Biochemist: A tryptophan on a helix of the target, an actinomycete histidine phosphatase family protein, sits among side chains from helices 1 and 3 of our 71-residue minibinder.

The target reads: MSAPLTLLFVRHGQSEWNAAGLMQGQTDGIPLTGLGHAQAARAAEELAALRPGALLSSDLRRAVQTAEHCARATGLPVTTTPALREQAYGALEGRPSRELWDVVDWTDPHWAAEGGESLAELHGRVAAYLAHLCAEPPAAVIGLVTHGDTIRAARAVVAGLGPDALPVVTPPNGSVTRLEVVP

The starting binder reads: MEKKELILFMKIYKEIKELGIELDPDDVKILEELYKQYVANGGTFNKDPDDLSDEQRKALENLRDKFKEQL

Here is the predicted structure of the unmutated complex.
């Protein structure tokens, strides 16, 4: 029986596309805003107070920039992985986020934008990654800098729920979400 | 408005409250009454969503806008 694993998910600070109201998905190169850096610094302080032993991050620029604040606060090196990337939105990337309500099929976890991921695909990717962490945890308390929809999926996976039961609302930029996994 | 969309709104309302995201207090009063009906009926509604008042529709529209801001 493995000891419980504490996962501390940080949603990256506000990016330029968050501020502009544009869907990001896996589009890279989008930096944090000034507010985003302030949010990341605050999240980093919150994270450091929880004393993580490892710091993992999505490899997308907005997550890496947030993780750099976390690295400074914790003294930990950052390990990046594409497994922590946001849900891919494919053809919707760069479009106004306000259109998501009218375009996304909220009743079908297998619906996906062209070139994107469904909620089921996101859930599966996150489940596989968390299983990997549980099998070979780098520490008992792990900081994970990632994205809003990825955290939604992580909450469902840890709760033992399927892709039809992801939380609907994305946590705020710069938030820290604590989940406990009992392997 | 379909019944399942109203149910989606109730899930959004619950989660926004849990996350501490601020909503207009007048809207909260209206949404809380809808939420109580939702809970009392086992996570659904007995009445036709087309019978929603203008105030209820406006509160739901504002909730949808708040949801979009989180995206």
């Amino acid at each position: 029986m493995s000891a419980p694993l504490t996962l501390l998910f940080v949603r990256h600070g506000q990016s330029e596309w968050n501020a502009a109201g544009l869907m990001q998905g896996q589009t890279d190169g989008i930096p944090l805003t000034g507010l985003g850096h302030a949010q990341a610094a605050r999240a980093a302080e919150e994270l450091a107070a929880l004393r993580p032993g490892a710091l993992l991050s999505s490899d997308l620029r907005r997550a890496v920039q947030t993780a750099e604040h976390c690295a400074r606060a914790t003294g930990l090196p950052v390990t990046t992985t594409p497994a922590l990337r946001e849900q891919a939105y494919g053809a919707l990337e760069g479009r106004p986020s306000r259109e998501l309500w009218d375009v996304v099929d909220w009743t079908d976890p297998h619906w996906a934008a062209e070139g994107g991921e469904s909620l089921a695909e996101l859930h599966g990717r996150v489940a596989a990654y968390l299983a990997h962490l549980c099998a070979e945890p780098p520490a008992a308390v792990i900081g994970l800098v990632t994205h809003g929809d990825t955290i939604r999926a992580a909450r469902a996976v840890v709760a033992g729920l399927g892709p039809d039961a992801l939380p609907v609302v994305t946590p705020p930029n710069g938030s820290v979400t604590r989940l406990e996994v009992v392997p | 408005m379909e019944k399942k969309e109203l149910i989606l709104f109730m899930k959004i309302y619950k989660e926004i409250k849990e996350l501490g995201i601020e909503l207009d207090p007048d809207d909260v009063k209206i949404l809380e009454e809808l939420y109580k009906q939702y809970v009392a009926n086992g996570g659904t509604f007995n009445k036709d969503p087309d019978d929603l008042s203008d105030e209820q529709r406006k509160a739901l529209e504002n909730l949808r806008d708040k949801f979009k801001e989180q995206l």

Structural biologist: That is Trp101. Arg11, Asn18 and everything numbered 97 upward belong to the target, and all substitutions are in the binder. Every structure and outcome here is predicted, not measured.

Biochemist: Round one is K11I and R64K. In helix 1, Lys11 grazes Val168; in helix 3, Arg64 rests on Trp101.

Structural biologist: Predicted binding is improved, making this the incumbent. Lys64 keeps the Trp101 contact, while Ile11 settles against Val168, plausibly a better hydrophobic match.

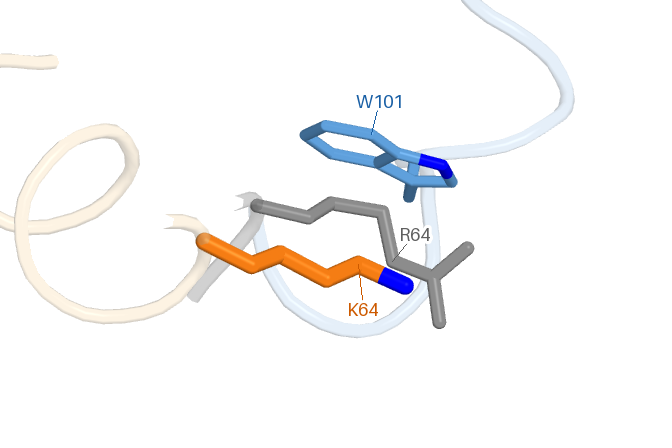
R64K beside the target's Trp101, with the old side chain gray, the new one orange and target residues blue. Dashes in these pictures mark polar contacts in a single prediction; some don't hold up in repeat predictions, and the text doesn't count them.

Biochemist: Next, F67W and K68F in helix 3? Phe67 touches Trp101, Trp106, Val168 and Val169; Lys68 lies against Arg98 and Trp101.

Structural biologist: The modelled interaction gets stronger, and both stay. Trp67 hydrogen-bonds to the Val168 backbone, which phenylalanine's ring cannot do. Phe68 adds Ser97, and binder Asp65 gains a salt bridge to Arg98. Either ring could be responsible.

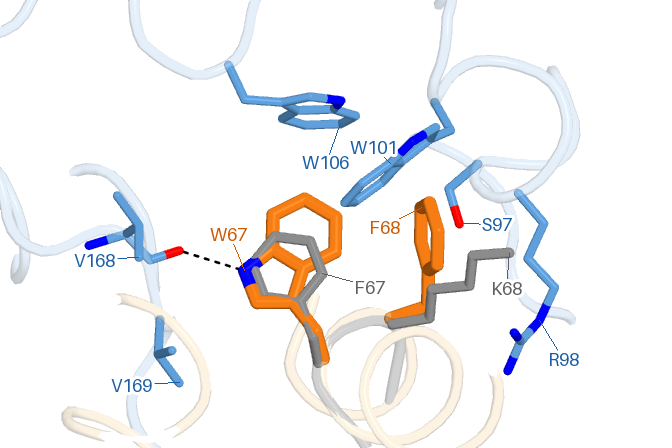
F67W and K68F with Ser97, Arg98, Trp101, Trp106, Val168 and Val169.

Biochemist: What about E5Q, F9L, I16F and Q70F? Glu5 and Phe9 contact Trp101, Glu5 with a hydrogen bond. Ile16 touches Val169; Gln70 touches Val169 and Thr170.

Structural biologist: Computed binding goes up, so all four carry forward. Gln5 hydrogen-bonds to Asp102, which glutamate would probably repel. Leu9 stays on Trp101, and both new phenylalanines meet Val169.

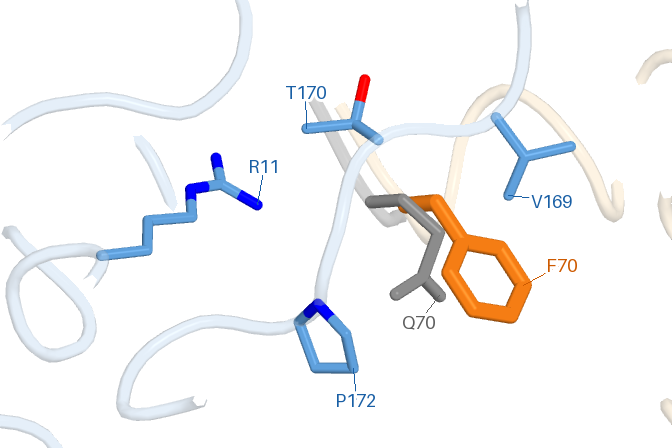
Q70F with Arg11, Val169, Thr170 and Pro172.

Biochemist: Then L8P, I12V, E15K and F68Y. Leu8 touches Trp101, Trp106, Thr107 and Val168, and Ile12 touches Val168. Glu15 hydrogen-bonds to the Val168 and Val169 backbone; Phe68 covers Ser97, Arg98 and Trp101.

Structural biologist: Predicted binding is greatly reduced, and the incumbent stands. No reliable placement emerges, so explanations are tentative: proline may disrupt helix 1, and lysine cannot accept hydrogen bonds as glutamate does.

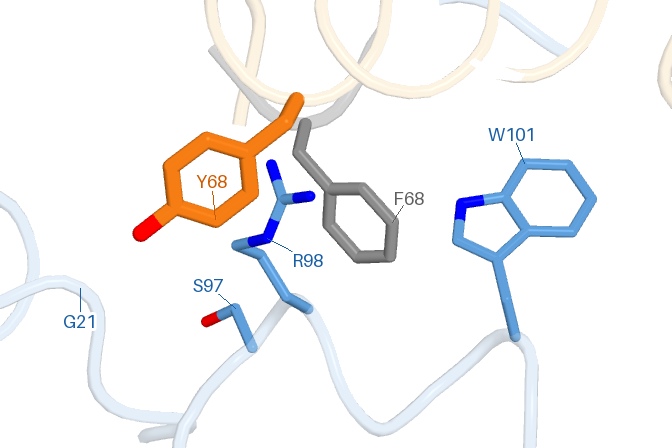
F68Y with the target's Gly21, Ser97, Arg98 and Trp101.

Biochemist: And L9V with K64Y? Both existing residues lean on Trp101.

Structural biologist: The pair is predicted to weaken binding sharply and is dropped. Tyr64 still meets Trp101, but Val9 has no lasting contact, perhaps being too short. Phe70 also leaves Val169.

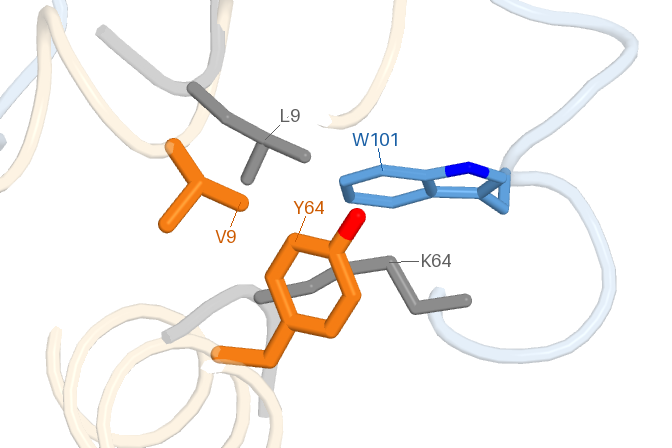
K64Y and L9V around Trp101.

Biochemist: Round six brings Q5A, F16Q, L19V and F70Q. Gln5 bonds to Asp102, while Phe16, Leu19 and Phe70 surround Val169.

Structural biologist: Computed binding goes down, so none is kept. Ala5 cannot make that bond, Gln16 and Val19 only brush Val169, and Gln70 loses it. That valine seems to prefer larger nonpolar neighbours.

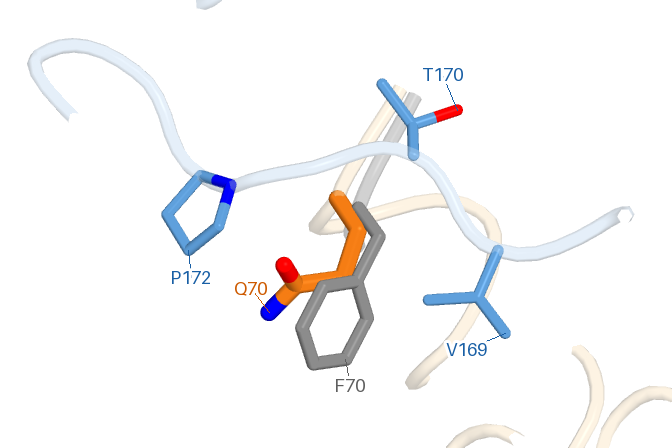
F70Q with Val169, Thr170 and Pro172.

Biochemist: How about I11V, I12A, L19M and D24S? Both isoleucines touch Val168, Leu19 touches Val169, and Asp24, in a loop, has no regular partner.

Structural biologist: Predicted binding is improved, giving a new incumbent. Val11 and Met19 retain those contacts, Ala12 skims both valines, and Ser24 stays clear. Trp67 now reaches Val168 and Phe70 reaches Pro172; the smaller side chains may let helix 3 sit closer.

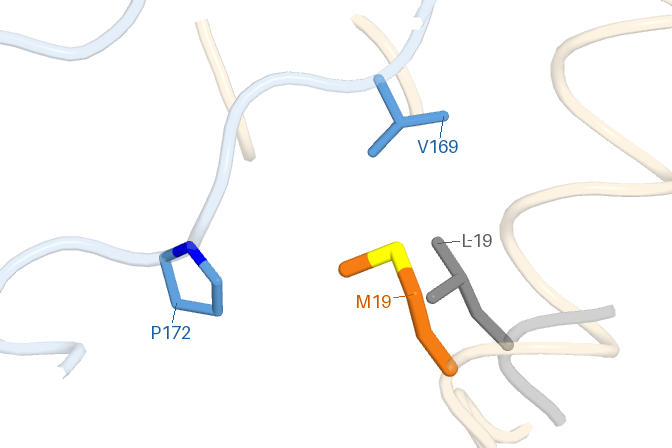
L19M with Val169 and Pro172.

Biochemist: Now V11K, Y13W, K66M and F68L. Val11 meets Val168, and Phe68 spans Ser97, Arg98, Trp101 and Trp106. Tyr13 and Lys66 make no consistent contact.

Structural biologist: Predicted binding is essentially unchanged, and the incumbent remains. Lys11 keeps Val168, while Trp13 and Met66 stay off the target. Leu68 loses both tryptophans, but binder Leu71 gains a backbone hydrogen bond to Asn18, so effects may cancel.

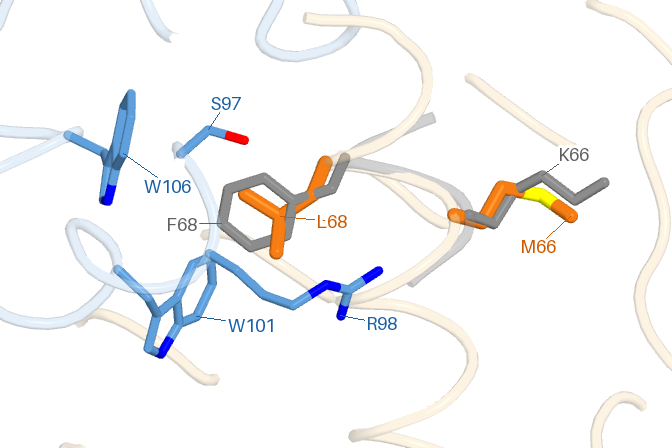
F68L and K66M with Ser97, Arg98, Trp101 and Trp106.

Biochemist: What of V11K with K47F, L60V and E69D? Val11 is still on Val168, loop residue Lys47 and helix 3's Leu60 lack stable contacts, and Glu69 grazes Arg98.

Structural biologist: This set is predicted to strengthen binding and becomes the incumbent. Asp69 forms a salt bridge with Arg98, its shorter chain perhaps placing the charge better. Lys11 holds Val168, and Leu71 again bonds to Asn18. Phe47 and Val60 remain outside the interface, though indirect effects are possible.

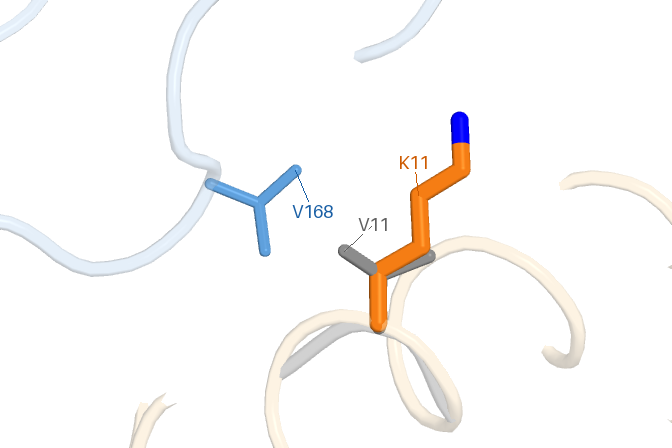
V11K beside Val168.

Biochemist: Round ten pairs E15P with K64A. Glu15 lies along Pro167, Val168 and Val169 with its backbone bonds, and Lys64 touches Trp101.

Structural biologist: The modelled interaction gets much weaker, and both are discarded. Pro15 keeps only Val169, without hydrogen bonds, and Ala64 falls short of Trp101. Proline probably strains the helix too.

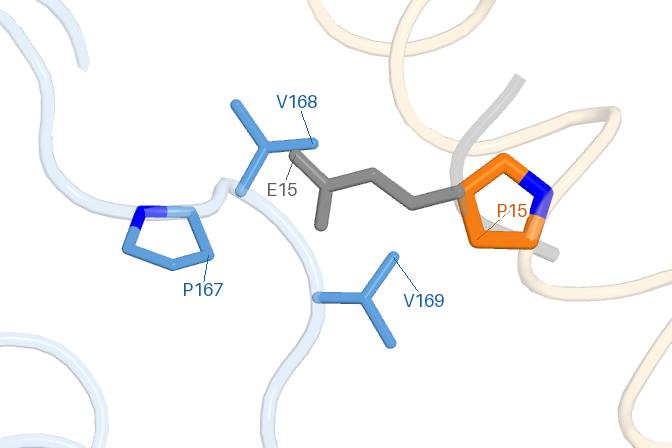
E15P with Pro167, Val168 and Val169.

Biochemist: And L9P with F68Y? Leu9 sits on Trp101; Phe68 spans Ser97, Arg98 and both tryptophans.

Structural biologist: Computed binding goes down steeply, leaving the incumbent in place. Pro9 still touches Trp101, but Gln5 slips off it and Leu8 leaves Thr107, suggesting a distorted helix 1. Tyr68 bonds to the Arg98 backbone yet loses Ser97 and Trp106. Tyrosine here has only appeared alongside a proline, so its own effect is unclear.

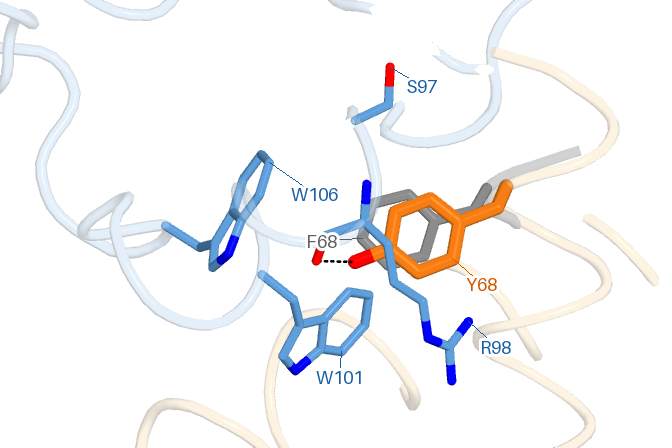
F68Y with Ser97, Arg98, Trp101 and Trp106.

Biochemist: Next come M1Q, L8I, E15I and F70L. Met1 brushes Trp101, and Leu8 touches Trp101, Trp106 and Thr107. Glu15 bonds to the valines' backbone; Phe70 meets Val169 and Pro172.

Structural biologist: Predicted binding is reduced substantially, so these go no further. Gln1 and Ile8 miss Trp101, Ile15 cannot supply the hydrogen bonds, and Leu70, Met19 and Trp67 all lose Val169. The cost may well be shared.

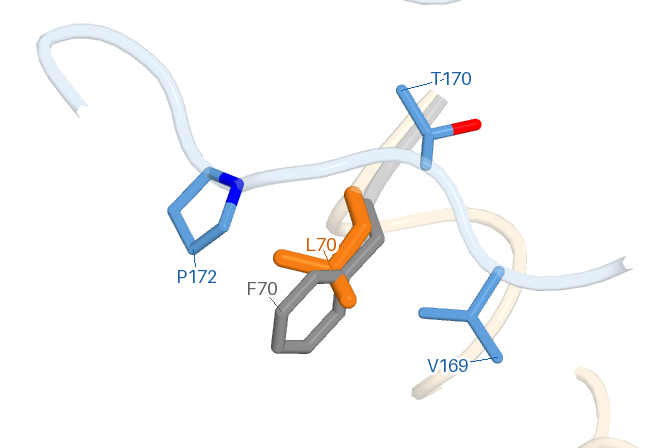
F70L with Val169, Thr170 and Pro172.

Biochemist: What happens with A12W and F16I? Ala12 skims Val168 and Val169, and Phe16 rests on Val169.

Structural biologist: The modelled interaction is far weaker, and the incumbent holds. Trp12 contacts both valines, but Trp67 loses Val169 and its bond to Val168, as though crowded out. Ile16 only grazes Val169.

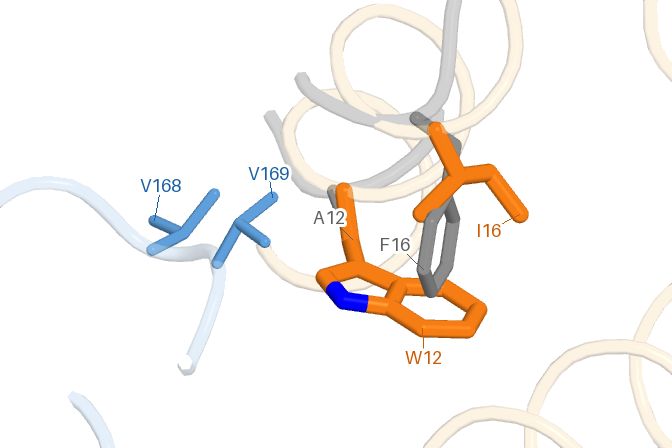
A12W and F16I with Val168 and Val169.

Biochemist: Consider L8I, D65N, F70Y and L71I. Leu8 touches both tryptophans and Thr107, Asp65 pairs with Arg98, and Phe70 meets Val169 and Pro172. Terminal Leu71 touches Trp106, its backbone bonding to Arg11 and Asn18.

Structural biologist: Computed binding goes down markedly, and none survives. Ile8 again misses Trp101, and Asn65 retains hydrogen bonds but no salt bridge. Tyr70 trades Arg11 and Pro172 for backbone bonds to Thr170, while Ile71 loses its own backbone bonds. The binder's tail appears to shift.

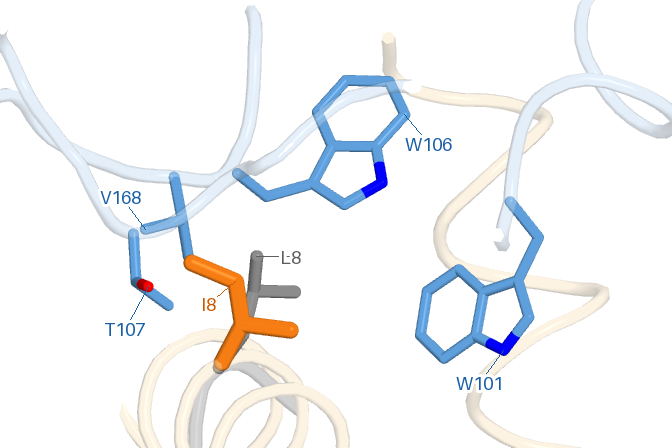
L8I with Trp101, Trp106, Thr107 and Val168.

Biochemist: And K4L, W67I, D69E and F70Q? Lys4 pairs with Asp105, and Asp69 with Arg98. Trp67 touches both tryptophans and Val169 and bonds to Val168; Phe70 meets Val169 and Pro172.

Structural biologist: They are predicted to weaken binding greatly and are set aside. Leu4 finds Thr107, but both salt bridges vanish, and Ile67 and Glu69 have no firm contact. Gln70 bonds to the Thr170 backbone but leaves Val169. Removing the central indole is a likely contributor.

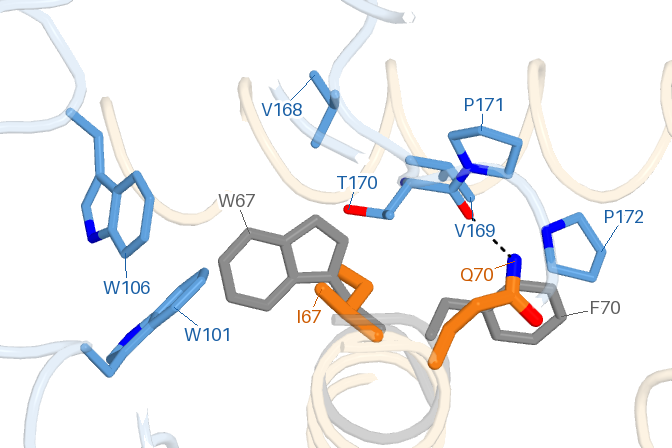
F70Q and W67I with Trp101, Trp106, Val168, Val169, Thr170, Pro171 and Pro172.

Biochemist: Which design comes out best overall?

Structural biologist: The round nine incumbent, with a confidently modelled interface and predicted binding far above the start.

Its sequence is: MEKKQLILLMKAYKEFKEMGIELSPDDVKILEELYKQYVANGGTFNFDPDDLSDEQRKAVENLKDKWFDFL

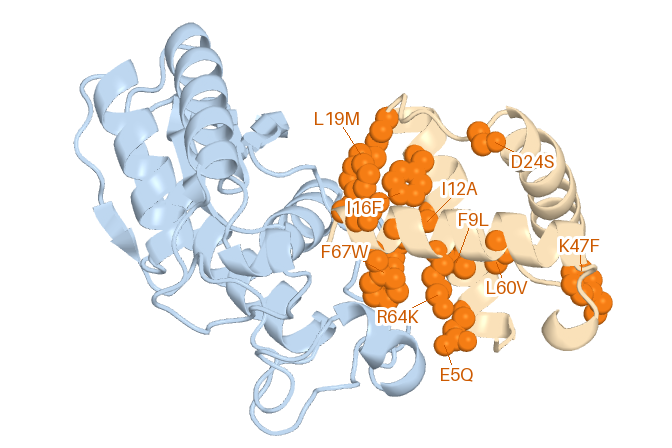
The final complex, target pale blue and binder pale orange, with side chains that differ from the start as orange spheres.

Biochemist: So what does this target want?

Structural biologist: Substitutions always came in groups, so individual roles are inferred. The predictions favor covering Trp101 and Trp106 with the binder's Leu8, Trp67 and Phe68, supported at Trp101 by Leu9 and Lys64, although leucine at 68 was tolerated in one combination. Val169 suits large nonpolar partners at 16, 19 and 70, and the loop's backbone suits hydrogen bonds from Glu15 and Trp67.

Around the edge, they favor Lys4 for Asp105, Gln5 for Asp102, aspartates at 65 and 69 for Arg98, and a tail whose backbone reaches Arg11 and Asn18. Position 11 is permissive, while 12 seems best kept small. They disfavor proline in helix 1, isoleucine at 8, shorter side chains at 9, 64 or 67, and giving up the carboxylate at 15 or the phenylalanine at 70.